# A nanobody against a cyanobacterial DUF433 protein

The nanobody covered a mixed surface on a DUF433 domain-containing protein from Cyanophyceae: a basic loop, helices bearing acidic side chains, and scattered hydrophobic patches. All structures and outcomes here came from computation, not measurement.

Target: MSRTQVSTEHISINPEIRFGKPCITGTRIAVIDIVNCYLNLSESLEDIAKDYNLSLASVHAAMAYYYDHREELEIRRAEGEAFAQDFAKNNPSLLQEKLRNLKGE

Starting binder: EVQLVESGGGVVQPGGSLRLSCAASGSISNALRMAWYRQAPGKQRELVALIIFDGRIRSADSVKGRFTISRVNAKDTVYLQMNSLRPEDTALYYCYMNVETPFINASYWGQGTLVTVSS

Computed backbone of the complex, before any changes:
Amino acid sequence: MSRTQVSTEHISINPEIRFGKPCITGTRIAVIDIVNCYLNLSESLEDIAKDYNLSLASVHAAMAYYYDHREELEIRRAEGEAFAQDFAKNNPSLLQEKLRNLKGE
Amino acid sequence: EVQLVESGGGVVQPGGSLRLSCAASGSISNALRMAWYRQAPGKQRELVALIIFDGRIRSADSVKGRFTISRVNAKDTVYLQMNSLRPEDTALYYCYMNVETPFINASYWGQGTLVTVSS
């Protein structure tokens, strides 16, 4: 009697894809994309699967991966948000220029 | 960094049409996700329609066939064409954009534009 190892890998890392972020295998859809939709945008996992044309299994695997690496991923998310907010604060002229263009015609 | 400004909301009768615009302060061509969300009084924010990085478009079931998202990269603008409007479409409509960074994606929201559908 022989046993066959069954691969169920839904998540892979390729340094050339999405800056090496964990992604759904065969796609450019990152675990953090799915987590953002679920936790921050309050979308159901079923709707997320529809949004990206993914299996429900892959979407659940992304959430499992997130919880296994939760601390690292949340630190990185907070750093990115802080960087974006600090950049906007330091570059208000971009908004003023856009608003001026809208008003000008 | 990107700022989003919505326009085009207003009061319209049932069965009417509106087109919402979302002007971005920077290029939208590299966006991972551009979307419209809406929030009615007393309800949670919900997805209305989206475009993802590969160009695929999806609308929520509640607006399928009536609302169409589109973008014009040369204008850095995203649109929502809303047809056959119903009172239940009354909500504050938000433009959303998600952009990749080397670490974590950045999300940007507009301040919203109000759509009221009433007779």

Numbering is sequential along each chain, not by an antibody scheme. Initially, CDR3 met the target's Arg18–Lys21 loop and the helices carrying Asn36 and Arg77. CDR1 reached target Arg18, Glu43 and Asp51, CDR2 lay around target Tyr52, and the framework covered target Leu41. Each step modified the reference, the best design up to that point.

## CDR1, CDR2 and the flanks of CDR3

Step 1 made Leu32→Ile and Arg33→Pro in CDR1. The leucine had rested on target Arg18, and the arginine had formed salt bridges with target Glu43 and Asp51. The predicted outcome was a large loss of affinity. The binder shifted, leaving Ile32 without a steady partner and Pro33 grazing target Tyr52. Lost charge pairing and proline's backbone constraint were plausible causes.

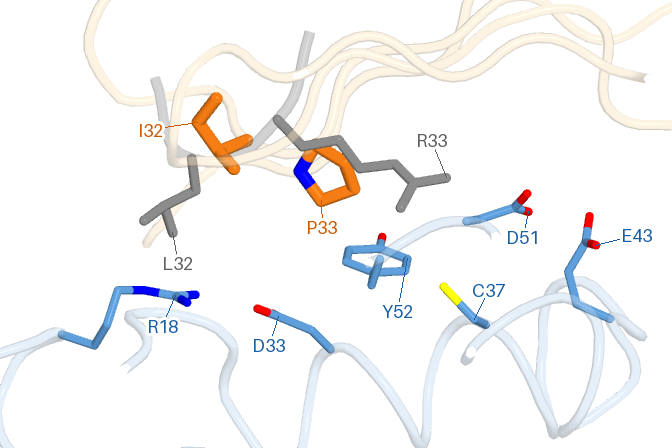
Arg33→Pro and Leu32→Ile, old side chains gray and new ones orange, with target residues including Arg18, Glu43 and Asp51 in blue. In every panel, a dashed line is a polar contact in that particular model; the discussion ignores those that don't recur across predictions.

Step 2 made Tyr96→Arg and Phe103→Met in CDR3. The tyrosine had hydrogen-bonded to target Asn36 and covered target Leu41, while the phenylalanine lay against target Arg76. The binder was predicted to be much looser than the reference. No reliable pose emerged, perhaps because flexible chains substituted poorly for aromatic rings.

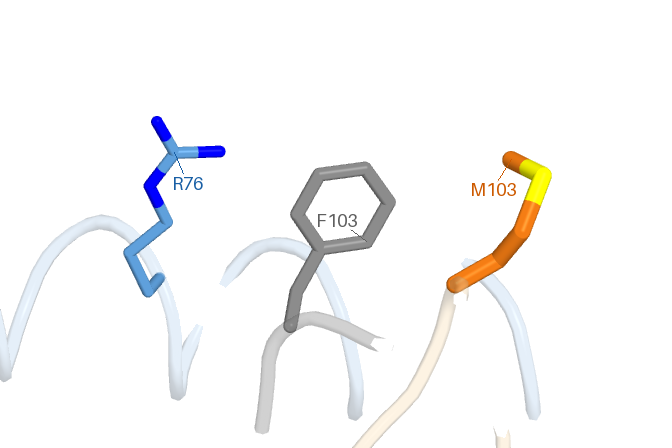
Phe103→Met beside target Arg76, laid onto the earlier pose.

Step 3 combined Ile52→Tyr in CDR2 with Ser107→Arg in CDR3. The isoleucine had packed against target Tyr52, and the serine had brushed target Asn36. There was reason to expect much weaker binding. The variant could not be placed confidently, and either larger side chain may have crowded the interface.

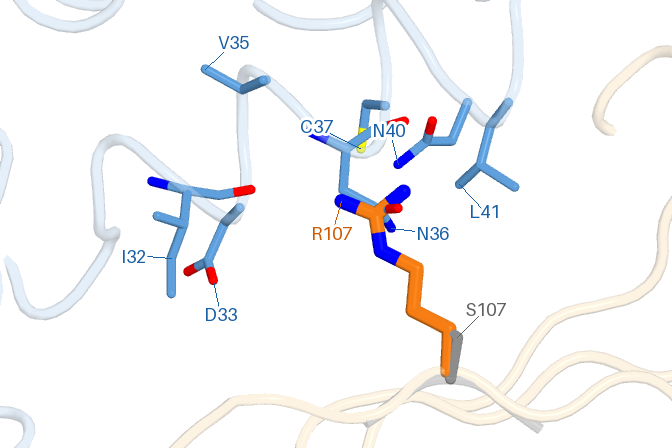
Ser107→Arg, laid onto the earlier pose, near target Asp33, Asn36 and Leu41.

## CDR3, the basic loop and neighboring contacts

Step 4 made Ile104→Thr and Ala106→Leu. The isoleucine had leaned on target Arg77, whereas the alanine had no regular partner. A gain of affinity was predicted, and this variant became the reference. Thr104 touched target Arg77 and Gly80, and Leu106 reached target Glu81. Broader coverage of that helix probably helped, though neither replacement was tested alone.

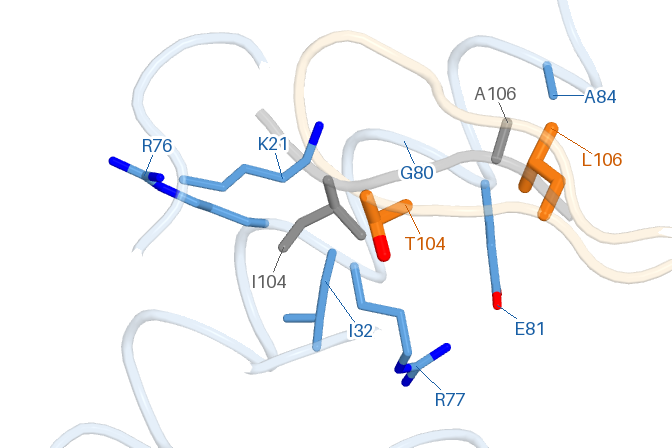
Ile104→Thr and Ala106→Leu with target Arg77, Gly80 and Glu81.

Step 5 made Arg33→Tyr and Glu100→Tyr. The arginine had paired with target Glu43 and Asp51; the glutamate had paired with target Arg18 and Lys21 and rested against target Phe19. Modelled binding was far looser than the reference. No dependable pose remained, plausibly because neutral rings could replace neither set of salt bridges.

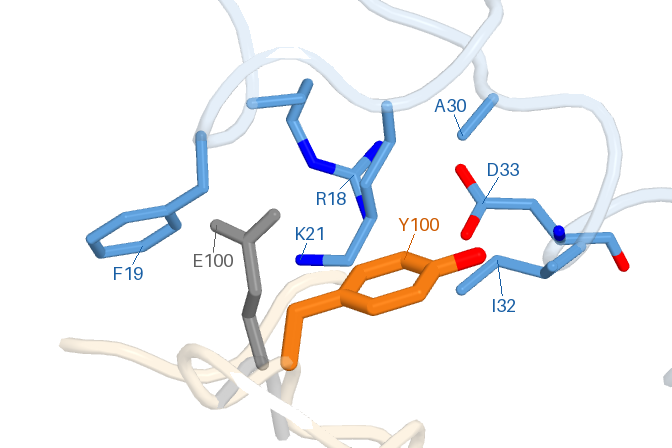
Glu100→Tyr, laid onto the earlier pose, among target Arg18, Phe19 and Lys21.

Step 6 made Thr101→Asn and Ser107→Thr. The old threonine's backbone had hydrogen-bonded to target Lys21, and the serine had skimmed target Asn36. Binding was expected to be neither stronger nor weaker, so the reference stood. Asn101 kept the backbone bond, added one to target Gly80 and touched target Phe83, while Thr107 stayed marginal. The added contacts brought no evident benefit.

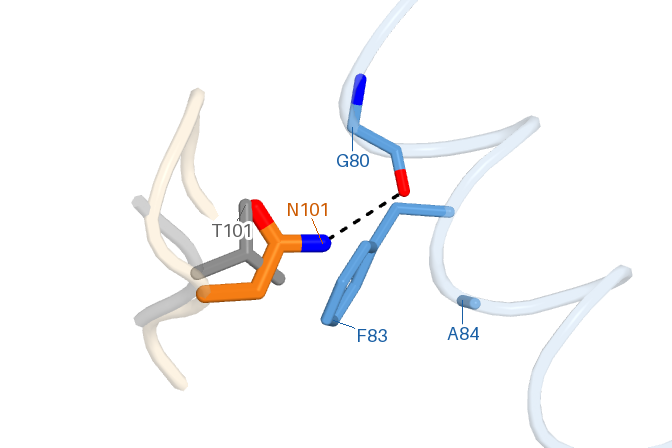
Thr101→Asn with target Gly80, Phe83 and Ala84.

Step 7 paired Ser27→Tyr, at a CDR1 position without steady contact, with Ser107→Asn, at the fringe of target Asn36. Predicted affinity was essentially unchanged, and neither replacement was kept. Tyr27 found no lasting partner. Asn107 hydrogen-bonded to target Asn36, perhaps merely replacing a bond to water.

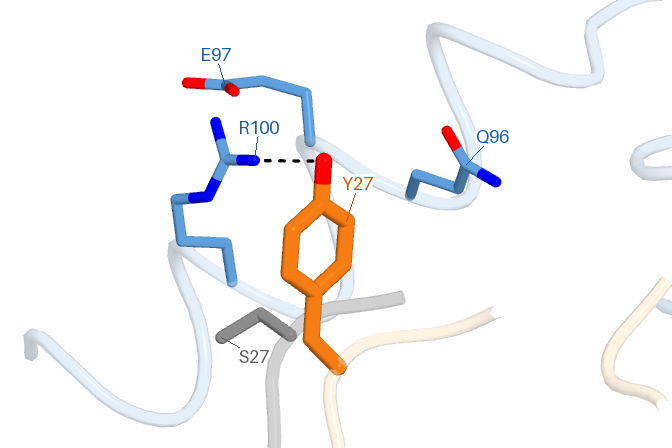
Ser27→Tyr with target Gln96, Glu97 and Arg100.

Step 8 made Glu100→Arg and Thr104→Asn. The glutamate had bridged target Arg18 and Lys21, and the threonine had covered target Arg77 and Gly80. The binder was computed to be much looser. Arg100 only grazed the target's C-terminal end, Asn104 bonded to the backbone of target Arg77, and binder Tyr37 left target Leu41. Repulsion from the basic loop probably contributed to this rearrangement.

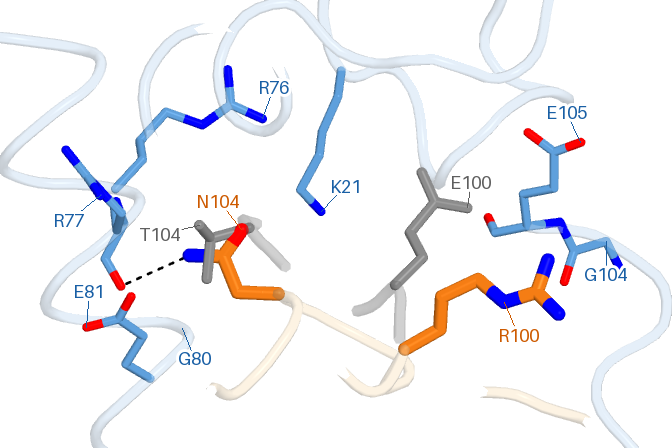
Thr104→Asn and Glu100→Arg with target Lys21, Arg77, Gly80 and Glu105.

Step 9 made Glu100→Trp and Thr104→Ser, altering the same contacts with the target's basic loop and Arg77 helix. There was reason to expect weaker binding. Trp100 lay against target Arg18 and Arg28, while Ser104 made only glancing contacts. An indole can stack on arginine, but that apparently did not offset the lost salt bridges and packing.

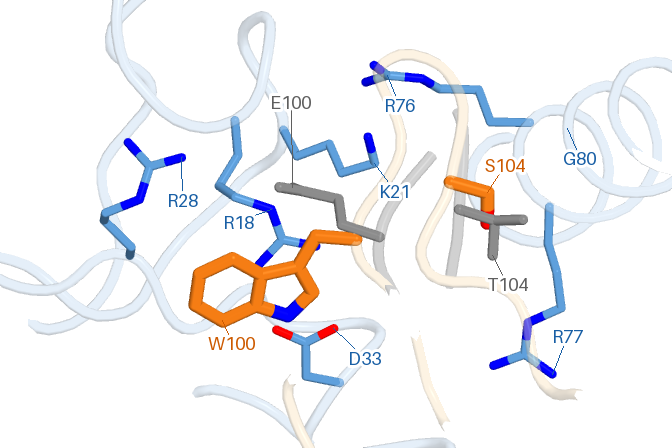
Glu100→Trp and Thr104→Ser with target Arg18, Lys21, Arg28 and Arg77.

Step 10 made Leu106→Trp and Ser107→Val. The leucine had contacted target Glu81, and the serine had just reached target Asn36. The prediction was a loss of affinity. Trp106 met target Leu99 instead, Val107 had no stable contact, and binder Asn105 came off target Ile32. The added bulk may have displaced this stretch of CDR3.

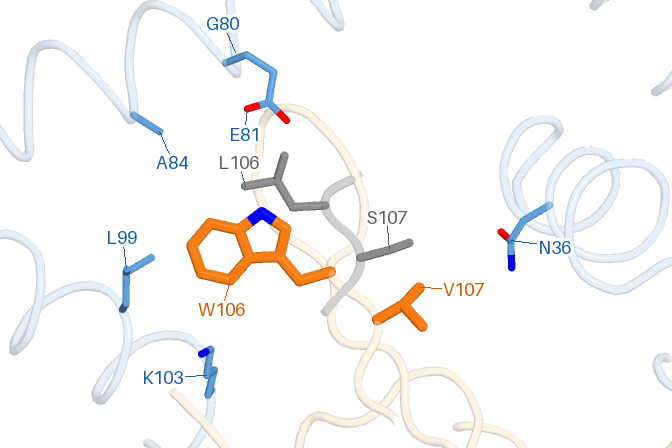
Leu106→Trp and Ser107→Val with target Asn36, Glu81 and Leu99.

Step 11 made Leu32→Tyr and Tyr96→Asn. The leucine had touched target Arg18, and the tyrosine had engaged target Asn36 and Leu41. Predicted binding was far looser than the reference. No trustworthy pose was found. As in step 2, losing the ring over target Leu41 was a possible cause, though crowding at binder position 32 could also have mattered.

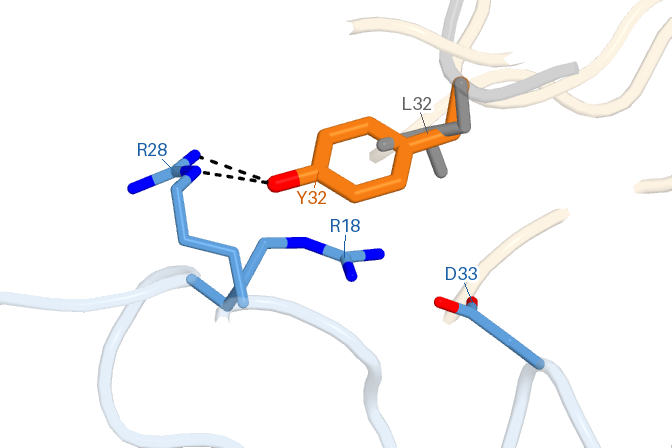
Leu32→Tyr with target Arg18, Arg28 and Asp33.

## CDR2 at target Asp51, and the middle of CDR3

Step 12 made Arg58→Ser and Glu100→Asp. The arginine had lain against target Lys50 and paired with target Asp51; the glutamate had held the basic loop. Stronger binding was expected, and both replacements entered the reference. Ser58 hydrogen-bonded to target Asp51, and Asp100 preserved the salt bridges with a shorter chain. Binder Pro102 gained a backbone bond to target Arg76, although binder Arg33 and Leu106 released target Asp51 and Glu81, respectively. A less flexible acid, or less positive charge beside target Lys50, could explain the gain.

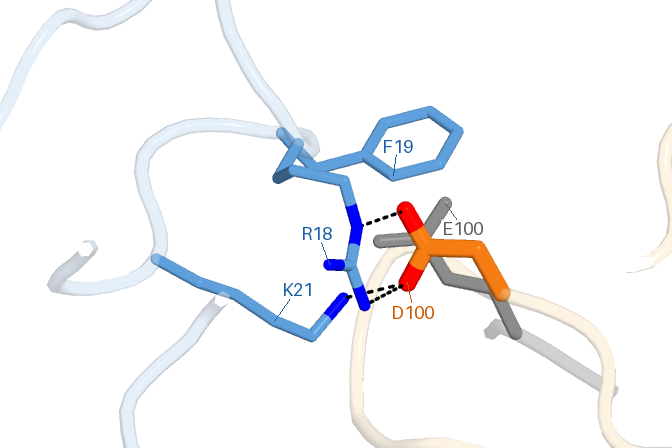
Glu100→Asp with target Arg18, Phe19 and Lys21.

Step 13 made Ile52→Thr and Ser58→Ala, where the old residues had packed against target Tyr52 and bonded to target Asp51, respectively. The predicted outcome was lower affinity. Both new residues still touched those partners, but alanine lacked the bonding hydroxyl. Binder Phe53 also left target Ile29, and binder Arg56 lost its bond to the target Tyr52 backbone, suggesting a less well seated CDR2.

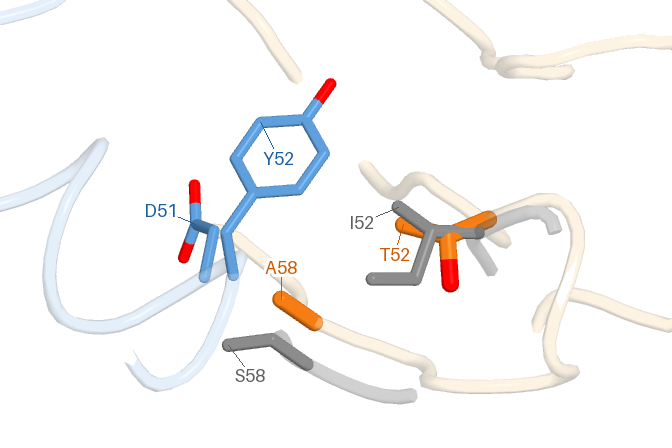
Ser58→Ala and Ile52→Thr with target Asp51 and Tyr52.

Step 14 made Ser58→Arg and Thr104→Gly. The serine had bonded to target Asp51, and the threonine had rested on target Arg77. The binder was modelled as looser than the reference. Arg58 formed salt bridges with target Asp47 and Asp51, while Gly104 scarcely reached target Lys21. Lost helix packing and a more flexible CDR3 may have outweighed the new charge pairs.

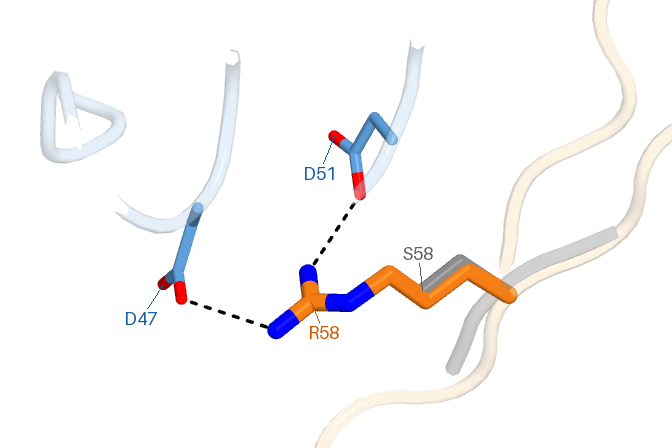
Ser58→Arg with target Asp47 and Asp51, the old binder laid onto the new pose.

## Around target Asp33, Asn36 and Tyr52

Step 15 made Asn98→Glu and Thr101→Val in CDR3. The asparagine had brushed target Asn36, and the threonine's backbone had bonded to target Lys21. There was reason to expect stronger binding, and the pair was carried forward. Glu98 hydrogen-bonded to target Asn36 despite the like charge of nearby target Asp33, and Val101 retained the backbone bond. Binder Thr104 gained its own backbone bond to target Lys21, so the loop may have settled more favorably.

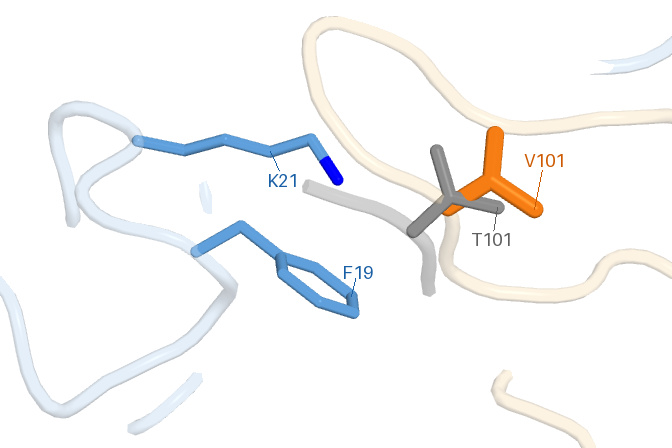
Thr101→Val with target Phe19 and Lys21.

Step 16 made Arg33→Tyr and Asn105→Asp. The arginine had engaged target Glu43 and Tyr52; the asparagine had bonded to target Arg18 and Asp33 while touching target Ile32. A large loss of affinity was predicted. Tyr33 touched target Cys37 and offered target Glu43 a hydrogen bond in place of a salt bridge. Asp105 paired with target Arg18 and Lys21 but sat near target Asp33. That repulsion, the missing arginine, or both were likely responsible.

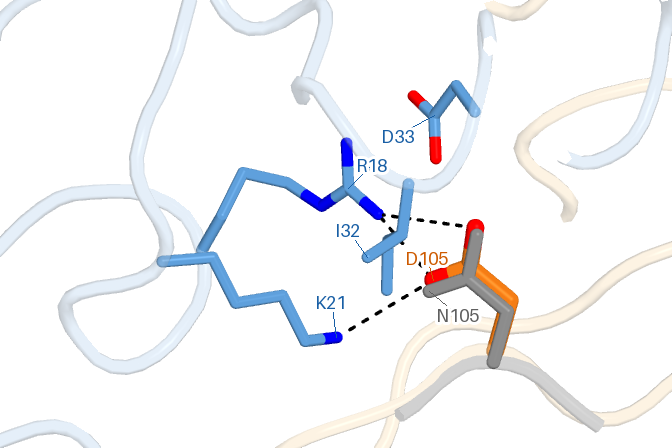
Asn105→Asp with target Arg18, Lys21, Ile32 and Asp33.

Step 17 made Ile52→Thr and Glu98→Pro, replacing residues that had contacted target Tyr52 and Asn36, respectively. Computed binding was much looser than the reference. Thr52 only skimmed target Asp51, and Pro98 had no steady partner. Binder Phe53 and Arg56 lost contacts, as in step 13, hinting that the isoleucine supported CDR2. Proline may also have distorted CDR3.

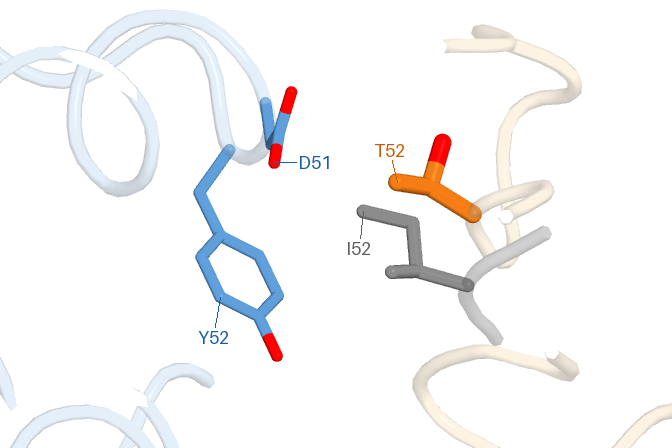
Ile52→Thr with target Asp51 and Tyr52.

Step 18 combined Ile28→Thr, at a CDR1 position lacking steady contact, with Ser107→Asn, where the serine had grazed target Asn36. Binding was expected to be about the same, and the reference was retained. Thr28 remained unengaged and Asn107 hardly touched target Asn36, consistent with both positions being peripheral.

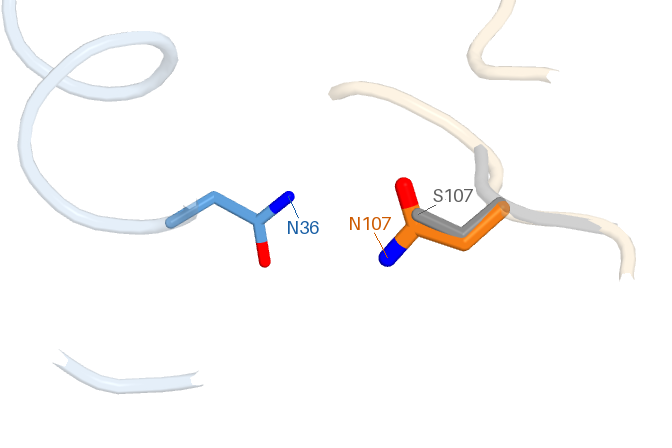
Ser107→Asn beside target Asn36.

## The whole interface

The best design came from step 15 and was predicted to bind far better than the start. It carried Arg58→Ser, Asn98→Glu, Glu100→Asp, Thr101→Val, Ile104→Thr and Ala106→Leu.

Final binder: EVQLVESGGGVVQPGGSLRLSCAASGSISNALRMAWYRQAPGKQRELVALIIFDGRISSADSVKGRFTISRVNAKDTVYLQMNSLRPEDTALYYCYMEVDVPFTNLSYWGQGTLVTVSS

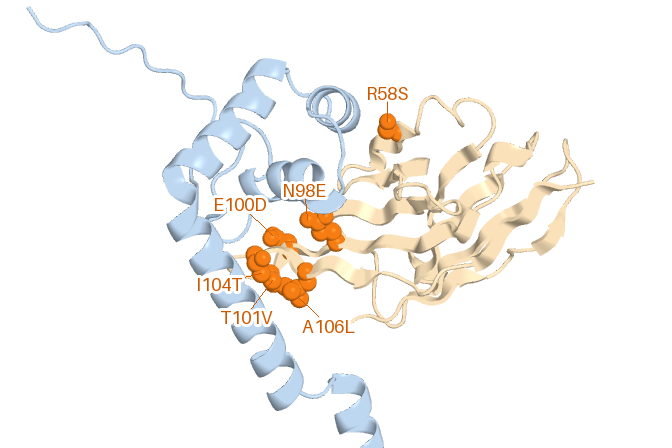
The final complex, target pale blue and binder pale orange, with side chains that differ from the start as orange spheres.

Because replacements came in pairs, preferences at single positions remained inferences. The predictions favored complementary charges: an acid at binder position 100 for target Arg18 and Lys21, and arginine at 33 for target Glu43. They also favored keeping binder Tyr96 over target Leu41, Ile52 against target Tyr52, and neutral Asn105 beside target Asp33. The preferred combinations placed a small hydroxyl at binder position 58 by target Asp51, glutamate at 98 by target Asn36, valine at 101, and threonine at 104 with leucine at 106 along the target's Arg77 helix. Binder positions 27 and 28, and small polar replacements at 107, offered little.

The predictions disfavored variants that removed the charge at binder position 33 or 100, took the ring from 96, put proline at 33 or 98, replaced Ile52, shrank Thr104, or put tryptophan at 106. New salt bridges did not rescue variants that gave up established contacts.